# Fitting a minibinder to holo-[acyl-carrier-protein] synthase

The binder covers a largely helical surface of holo-[acyl-carrier-protein] synthase from the Terrabacteria group. Arginines border a hydrophobic patch, with a strand on one side and a tryptophan-bearing loop on the other.

Target sequence: MLRTGVDIIEIERVRAAIDAHGERFLRRVYTEAELACCGDRVESLAARFAAKEAVAKALGIGVWREGVGWTDIEVLRNECGAPVLHLHGAAAALAAEQGLVTWSLSLSHHRTQAVAFVIAMGET

Starting binder, 63 residues: SYDENFDADDFYERFGNIADYAFLKLGVSFEALEDLGRYNPGASEEEMREIVFRYAEELARRR

The two are predicted to dock like this:
Amino acid sequence: MLRTGVDIIEIERVRAAIDAHGERFLRRVYTEAELACCGDRVESLAARFAAKEAVAKALGIGVWREGVGWTDIEVLRNECGAPVLHLHGAAAALAAEQGLVTWSLSLSHHRTQAVAFVIAMGET
Amino acid sequence: SYDENFDADDFYERFGNIADYAFLKLGVSFEALEDLGRYNPGASEEEMREIVFRYAEELARRR
């Protein structure tokens, strides 16, 4: 089984959410580890939001159904700087139900937009 | 009906996922989202999602 997801977001929309709601928005969407990875870089935060959306699409869920929250889809970095996906809670349960065991994630951004692409694959 | 006891913190605690999505992806302002909450005080998460999407469709149609 092979599933894919892609999402693009305007970096300035993420900046506006931070400007409007600050730490409340950040803590709702990102784990502490994600915030530590990104620091103040809004483009990195935007890329991770796009990644959460891309993963949700690959799981086949509509806009935040079945108890999946933003922090159930966690995007960190390895020592080489590559993104590493960690699924938790309802997102992990949905992935397991669909037999999706291997995940590959790529992030990119330019001045105005961030994009995330994900592939998920099962054993069969 | 209008909810005079509307609590924005409670609204975002209950509906933050759909509110973040609507703001970031659908162009719905935070003021509009809070108004939708004020005028729909008993809405479930599924009902609020439908209300927000319907509003966003109306907003896009007027452009």

The binder's first helix supplies most of the contacts, with help from its second and third. All structures and outcomes here are predictions, untested by experiment. Each candidate is built on and compared with the incumbent, the best design so far.

## N17M

Binder Asn17, in the first helix, rests against target Trp64 and hydrogen-bonds to Trp70. Methionine is computed to be favorable, and this candidate becomes the incumbent. Met17 gives up the hydrogen bond and lies against target Trp64, Gly69 and Trp70, suggesting that a longer, flexible side chain fits this loop better.

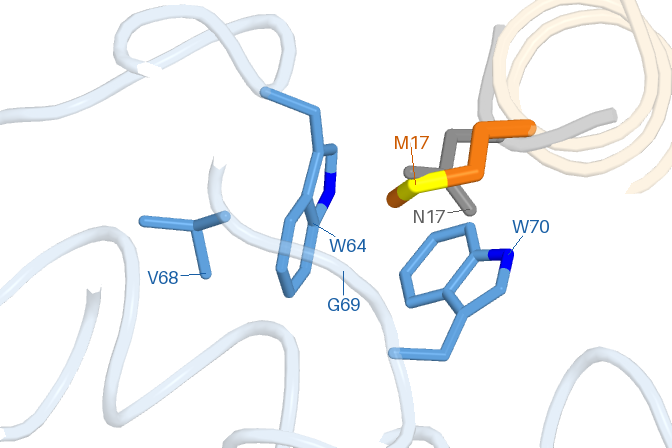
N17M beside target Trp64, Gly69 and Trp70, with the old side chain gray, the new one orange and target residues blue. Only one of the repeated predictions is pictured each time, with dashes for its possible hydrogen bonds; the text counts only contacts that most of the models share.

## F23Y

Binder Phe23 lies across target Arg13, Ala16 and Ala17, and its backbone hydrogen-bonds to Arg13. Tyrosine scores below the incumbent. It keeps the hydrogen bond but loses Ala16, perhaps because the hydroxyl is awkward on this small nonpolar surface.

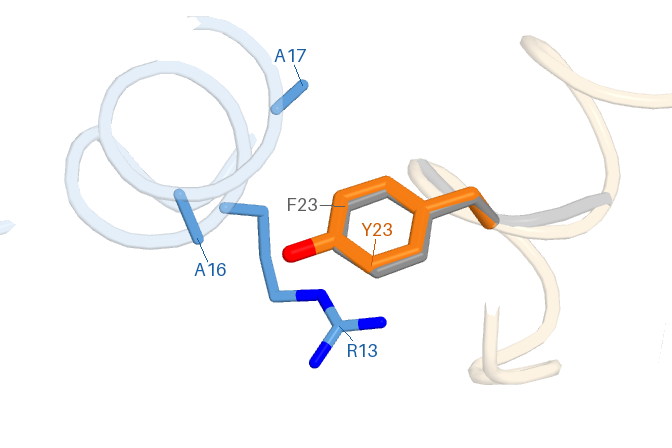
F23Y with target Arg13, Ala16 and Ala17.

## M17Q

Binder Met17 touches Trp64, Gly69 and Trp70 in the target loop. Glutamine scores about level with it, so methionine stays. Gln17 still reaches both tryptophans and hydrogen-bonds to the backbone of target Val68, which may offset the loss of Gly69.

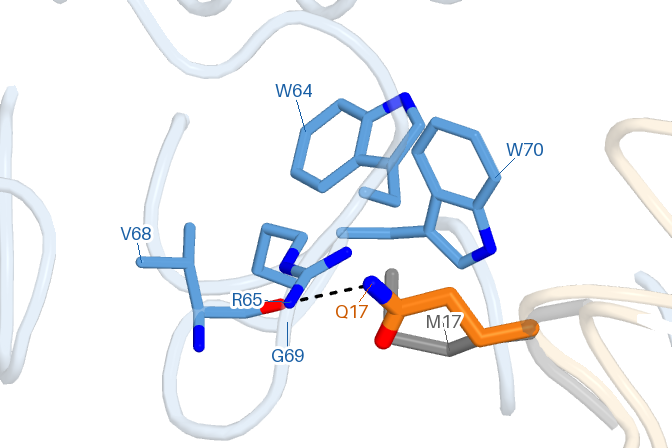
M17Q with target Trp64, Val68, Gly69 and Trp70.

## D20K

Binder Asp20 sits against target Phe25 and Trp70, with a salt bridge to Arg28 and a hydrogen bond to Trp70. Lysine is strongly disfavored by the calculation. The binder can no longer be placed reliably, so I can only infer that a positive charge beside Arg28 is the trouble.

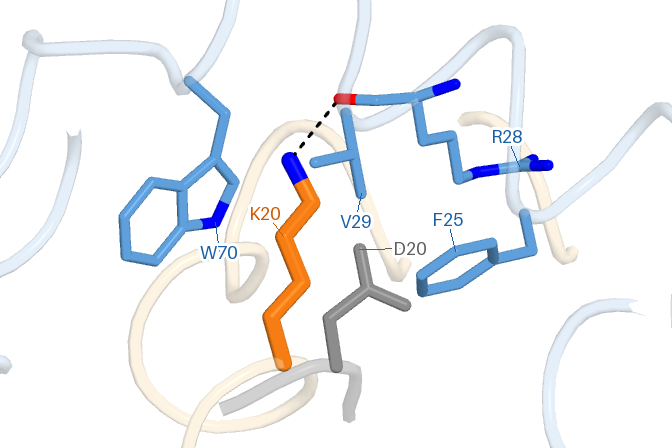
D20K with target Phe25, Arg28, Val29 and Trp70.

## D20L + F23D

These replacements remove binder Asp20, the partner of target Arg28, and binder Phe23, which covers target Arg13, Ala16 and Ala17. The candidate scores far below the incumbent and yields no dependable binding geometry. A carboxylate against the alanines could be costly, as could the lost salt bridge, but the effects cannot be separated.

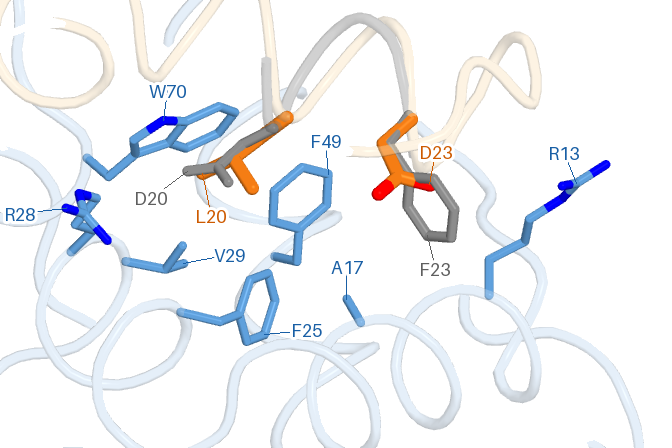
D20L + F23D with target Arg13, Ala17, Phe25, Arg28 and Trp70.

## G27Y

Binder Gly27, in the loop after the first helix, only grazes target Arg13. Tyrosine is computed to be highly unfavorable, leaving the binder's position uncertain. No contacts are available to explain this, though the turn may need glycine's backbone freedom or lack room for a ring.

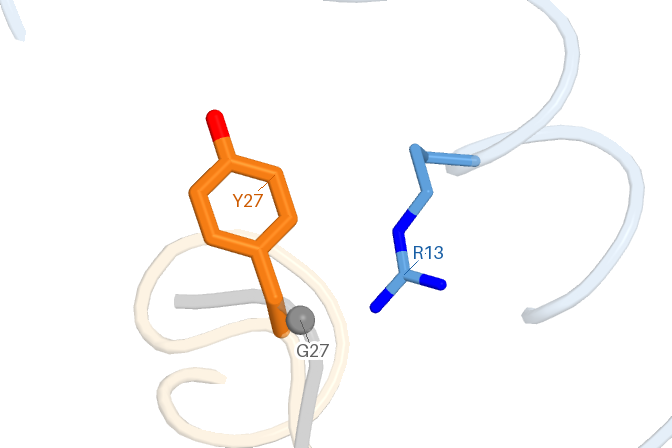
G27Y beside target Arg13.

## F23W

Binder Phe23 spans Arg13, Ala16 and Ala17 on the target helix. The calculation disfavors tryptophan. Trp23 touches Arg13 and Ala16 and hydrogen-bonds to the Arg13 backbone, but leaves Ala17. Like tyrosine, it seems to fit the alanine surface less completely than phenylalanine does.

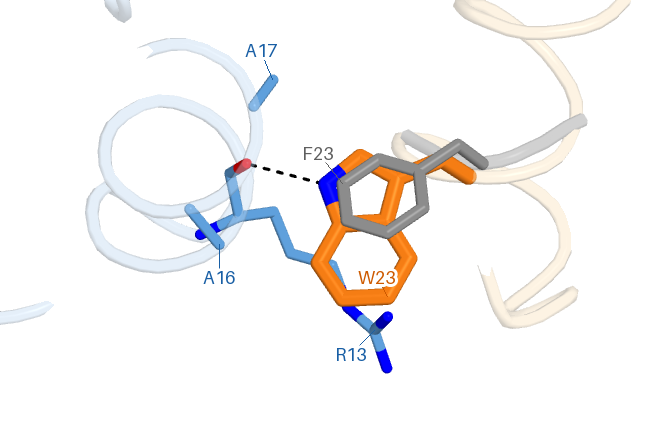
F23W with target Arg13, Ala16 and Ala17.

## Y21N + K25A

Binder Tyr21 leans on target Glu53 and Trp64. Binder Lys25 forms a salt bridge with target Asp7, hydrogen-bonds to the Ile8 backbone and touches Phe49. Together the replacements score far below the incumbent. Asn21 merely brushes target Glu53, Trp64 and Trp70, while Ala25 makes no lasting contact. Both are probably too short, though their shares of the loss are unknown.

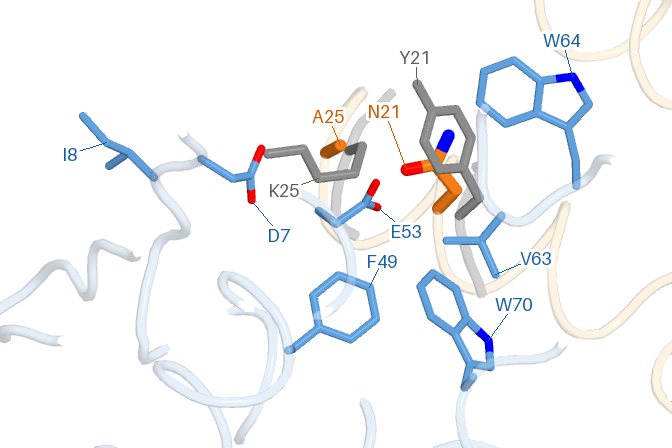
Y21N + K25A with target Asp7, Ile8, Phe49, Glu53 and Trp64.

## L24Y

Binder Leu24 nestles among target Ile9, Arg13, Val14, Phe25 and Phe49. Tyrosine is heavily disfavored, and no trustworthy model of the complex emerges. This mostly hydrophobic pocket probably cannot accommodate a larger ring with a polar tip.

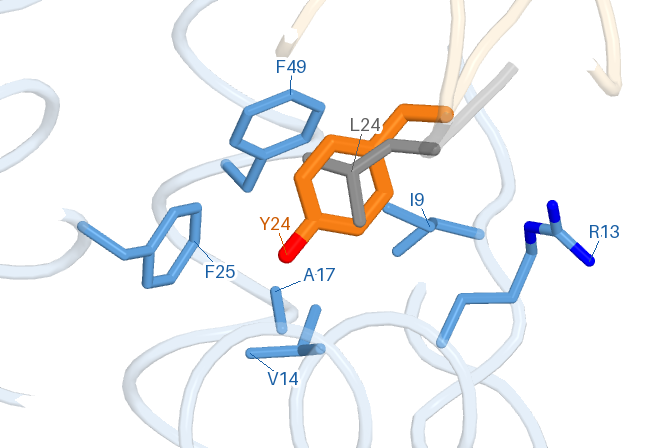
L24Y with target Ile9, Arg13, Val14, Phe25 and Phe49.

## D20T + F53L

Binder Asp20 pairs with target Arg28 beside Phe25 and Trp70, while binder Phe53, in the third helix, touches target Val63. This candidate scores above the incumbent, and both replacements carry forward. Thr20 keeps the aromatic neighbors and hydrogen-bonds to Arg28, as the backbone of binder Tyr12 now does too. Leu53 has no persistent target contact here. A neutral residue may sit more comfortably beside the rings, but neither replacement is tested alone.

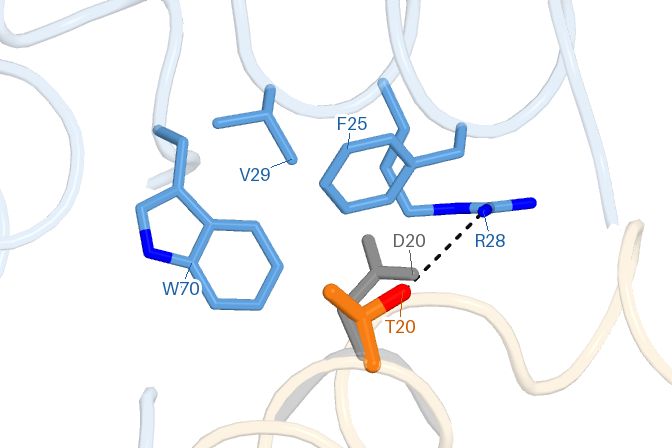
D20T with target Phe25, Arg28, Val29 and Trp70.

## G16E + F23Y

Binder Gly16 scarcely reaches target Arg28, and binder Phe23 covers target Arg13, Ala16 and Ala17. The pair is computed to be very unfavorable. Glu16 meets Arg28 without forming a salt bridge, Tyr23 loses Ala16 and the backbone hydrogen bond to Arg13, and binder Thr20 trades target Phe25 for Phe49. The helix may have shifted, and tyrosine's earlier result cautions against blaming the glutamate.

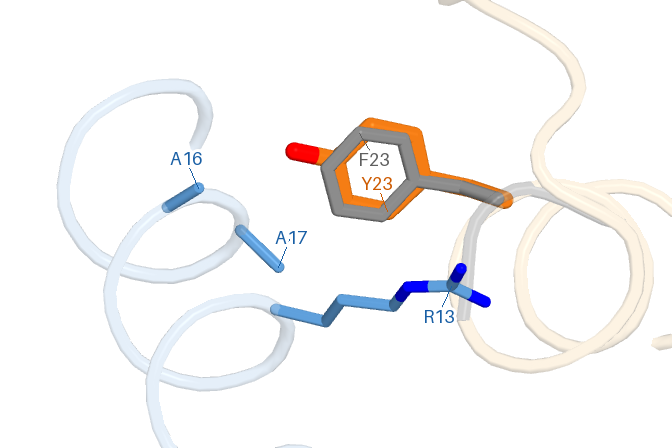
F23Y, from G16E + F23Y, with target Arg13, Ala16 and Ala17.

## Y21W

In the incumbent, binder Tyr21 contacts target Glu53, Val63, Trp64 and Trp70. Tryptophan is computed to be roughly neutral, so tyrosine remains. Trp21 keeps the loop contacts and hydrogen-bonds to Glu53, while the backbone hydrogen bond to target Arg13 passes from binder Phe23 to Leu24. Apparently either large aromatic suits this site.

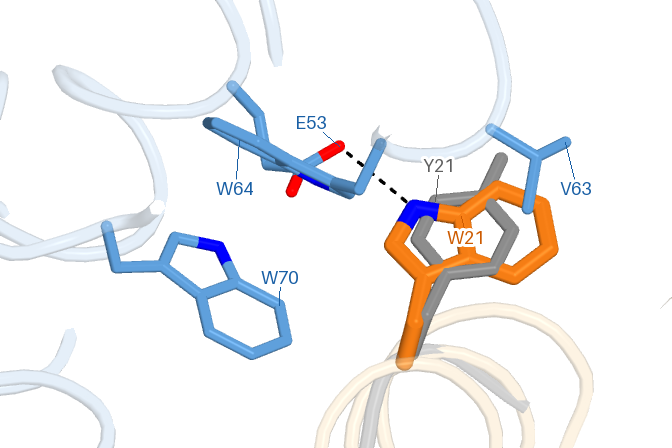
Y21W with target Glu53, Val63, Trp64 and Trp70.

## F23Y in the Thr20 background

Binder Phe23, still over target Arg13, Ala16 and Ala17, is now the only residue replaced. The candidate scores far below the incumbent. Tyr23 loses Ala16 and the backbone hydrogen bond to Arg13, and new packing between binder Asp9 and target Arg24 evidently fails to compensate. Tyrosine thus incurs a large penalty even without G16E.

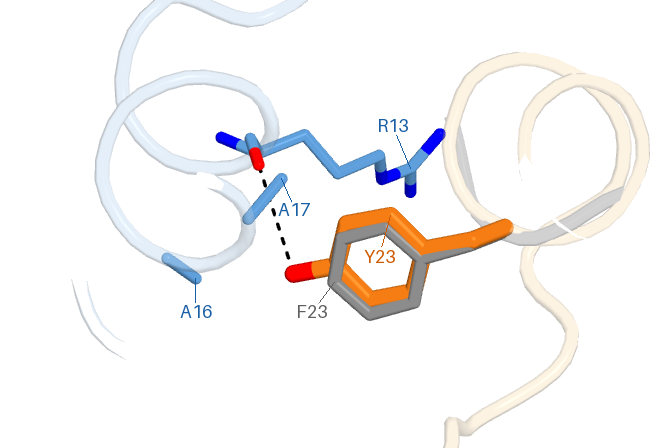
F23Y beside target Arg13, Ala16 and Ala17.

## D9S + G16D

Binder Asp9 forms a salt bridge with target Arg24, and binder Gly16 lightly touches target Arg28. The calculation strongly disfavors this combination. Ser9 offers Arg24 only a hydrogen bond. Asp16 presses against Arg28, which loses its hydrogen bonds to binder Tyr12 and Thr20, and Thr20 also leaves target Phe25. A side chain at position 16 may crowd the arginine, although the missing salt bridge could matter too.

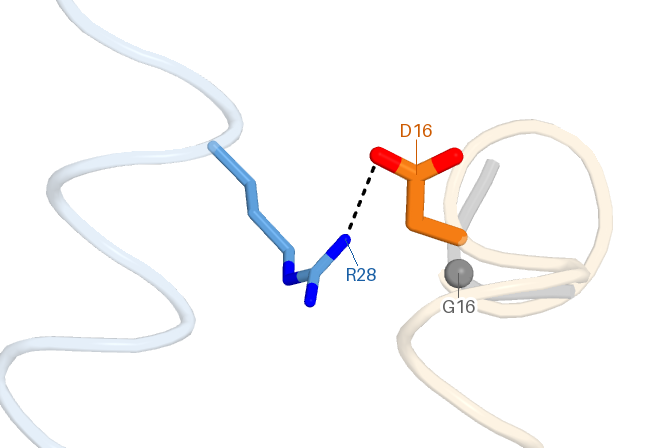
G16D beside target Arg28.

## M17L + T20I

Binder Met17 now touches target Arg28, Trp64, Gly69 and Trp70, while binder Thr20 contacts target Phe25 and Trp70 and hydrogen-bonds to Arg28. The replacements are computed to be unfavorable. Ile20 loses that bond but packs widely, against Phe25, Arg28, Val29, Phe49 and Trp70, whereas Leu17 retains only Trp70. The lost bond and loop coverage may together outweigh the added packing.

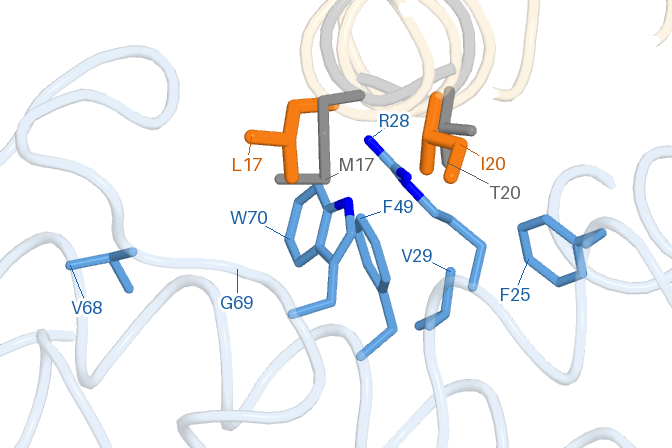
M17L + T20I with target Phe25, Arg28, Val29, Phe49, Gly69 and Trp70.

## A8V + T20F

Binder Ala8 has no consistent target contact, and binder Thr20 sits by target Phe25 and Trp70, hydrogen-bonded to Arg28. This candidate is favored by the calculation and becomes the incumbent. Phe20 lies among target His21, Arg24, Phe25 and Trp70, Val8 just skims Arg24, and the backbone of binder Glu13 gains a hydrogen bond to Arg28. Aromatic packing is a plausible explanation, though a contribution from valine cannot be excluded.

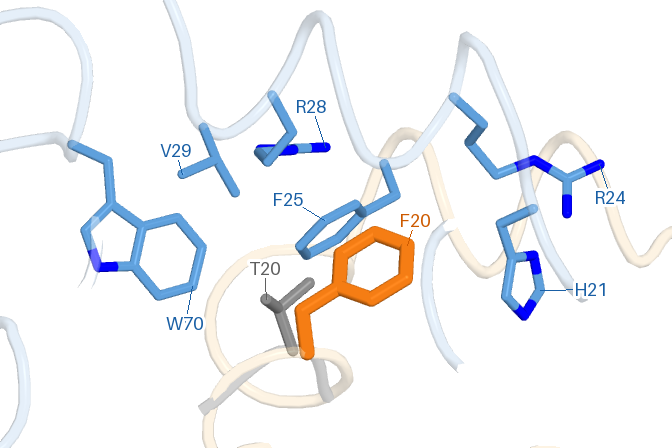
T20F with target His21, Arg24, Phe25, Arg28 and Trp70.

## A8V + N17M + D20F + F53L

The best design overall carries these replacements and scores far above the start, with a confidently predicted interface.

Final binder: SYDENFDVDDFYERFGMIAFYAFLKLGVSFEALEDLGRYNPGASEEEMREIVLRYAEELARRR

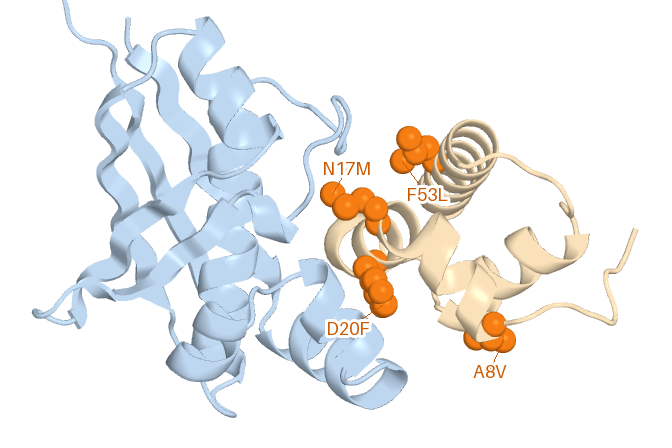
The final complex, with the target pale blue, the binder pale orange and side chains that differ from the start as orange spheres.

## What this target wants

The predictions favor a first helix with a closely fitted hydrophobic face. Binder Leu24 fills the pocket by target Ile9, Val14 and Phe49, and binder Phe23 covers target Ala16 and Ala17. Against the target's tryptophan loop, binder position 17 does best with methionine or glutamine, and position 21 with tyrosine or tryptophan. Position 20 needs no salt bridge: the best design puts phenylalanine there, though it arrives with another replacement.

Polar contacts frame this face. Binder Lys25 pairs with target Asp7, binder Asp9 pairs with target Arg24, and the backbones of binder Tyr12 and Glu13 hold target Arg28. From the other helices, binder Phe30 covers target Ala17, Ala20 and His21, while binder Glu46, Arg49 and Leu53 meet the target loop around Val63 and Arg65.

The predictions argue against lysine at binder position 20, tyrosine or tryptophan at 23, and tyrosine at 24 or 27. On the weaker evidence of paired replacements, they also favor keeping Asp9 and Gly16, avoiding leucine at 17 and aspartate at 23, and preserving long side chains at 21 and 25.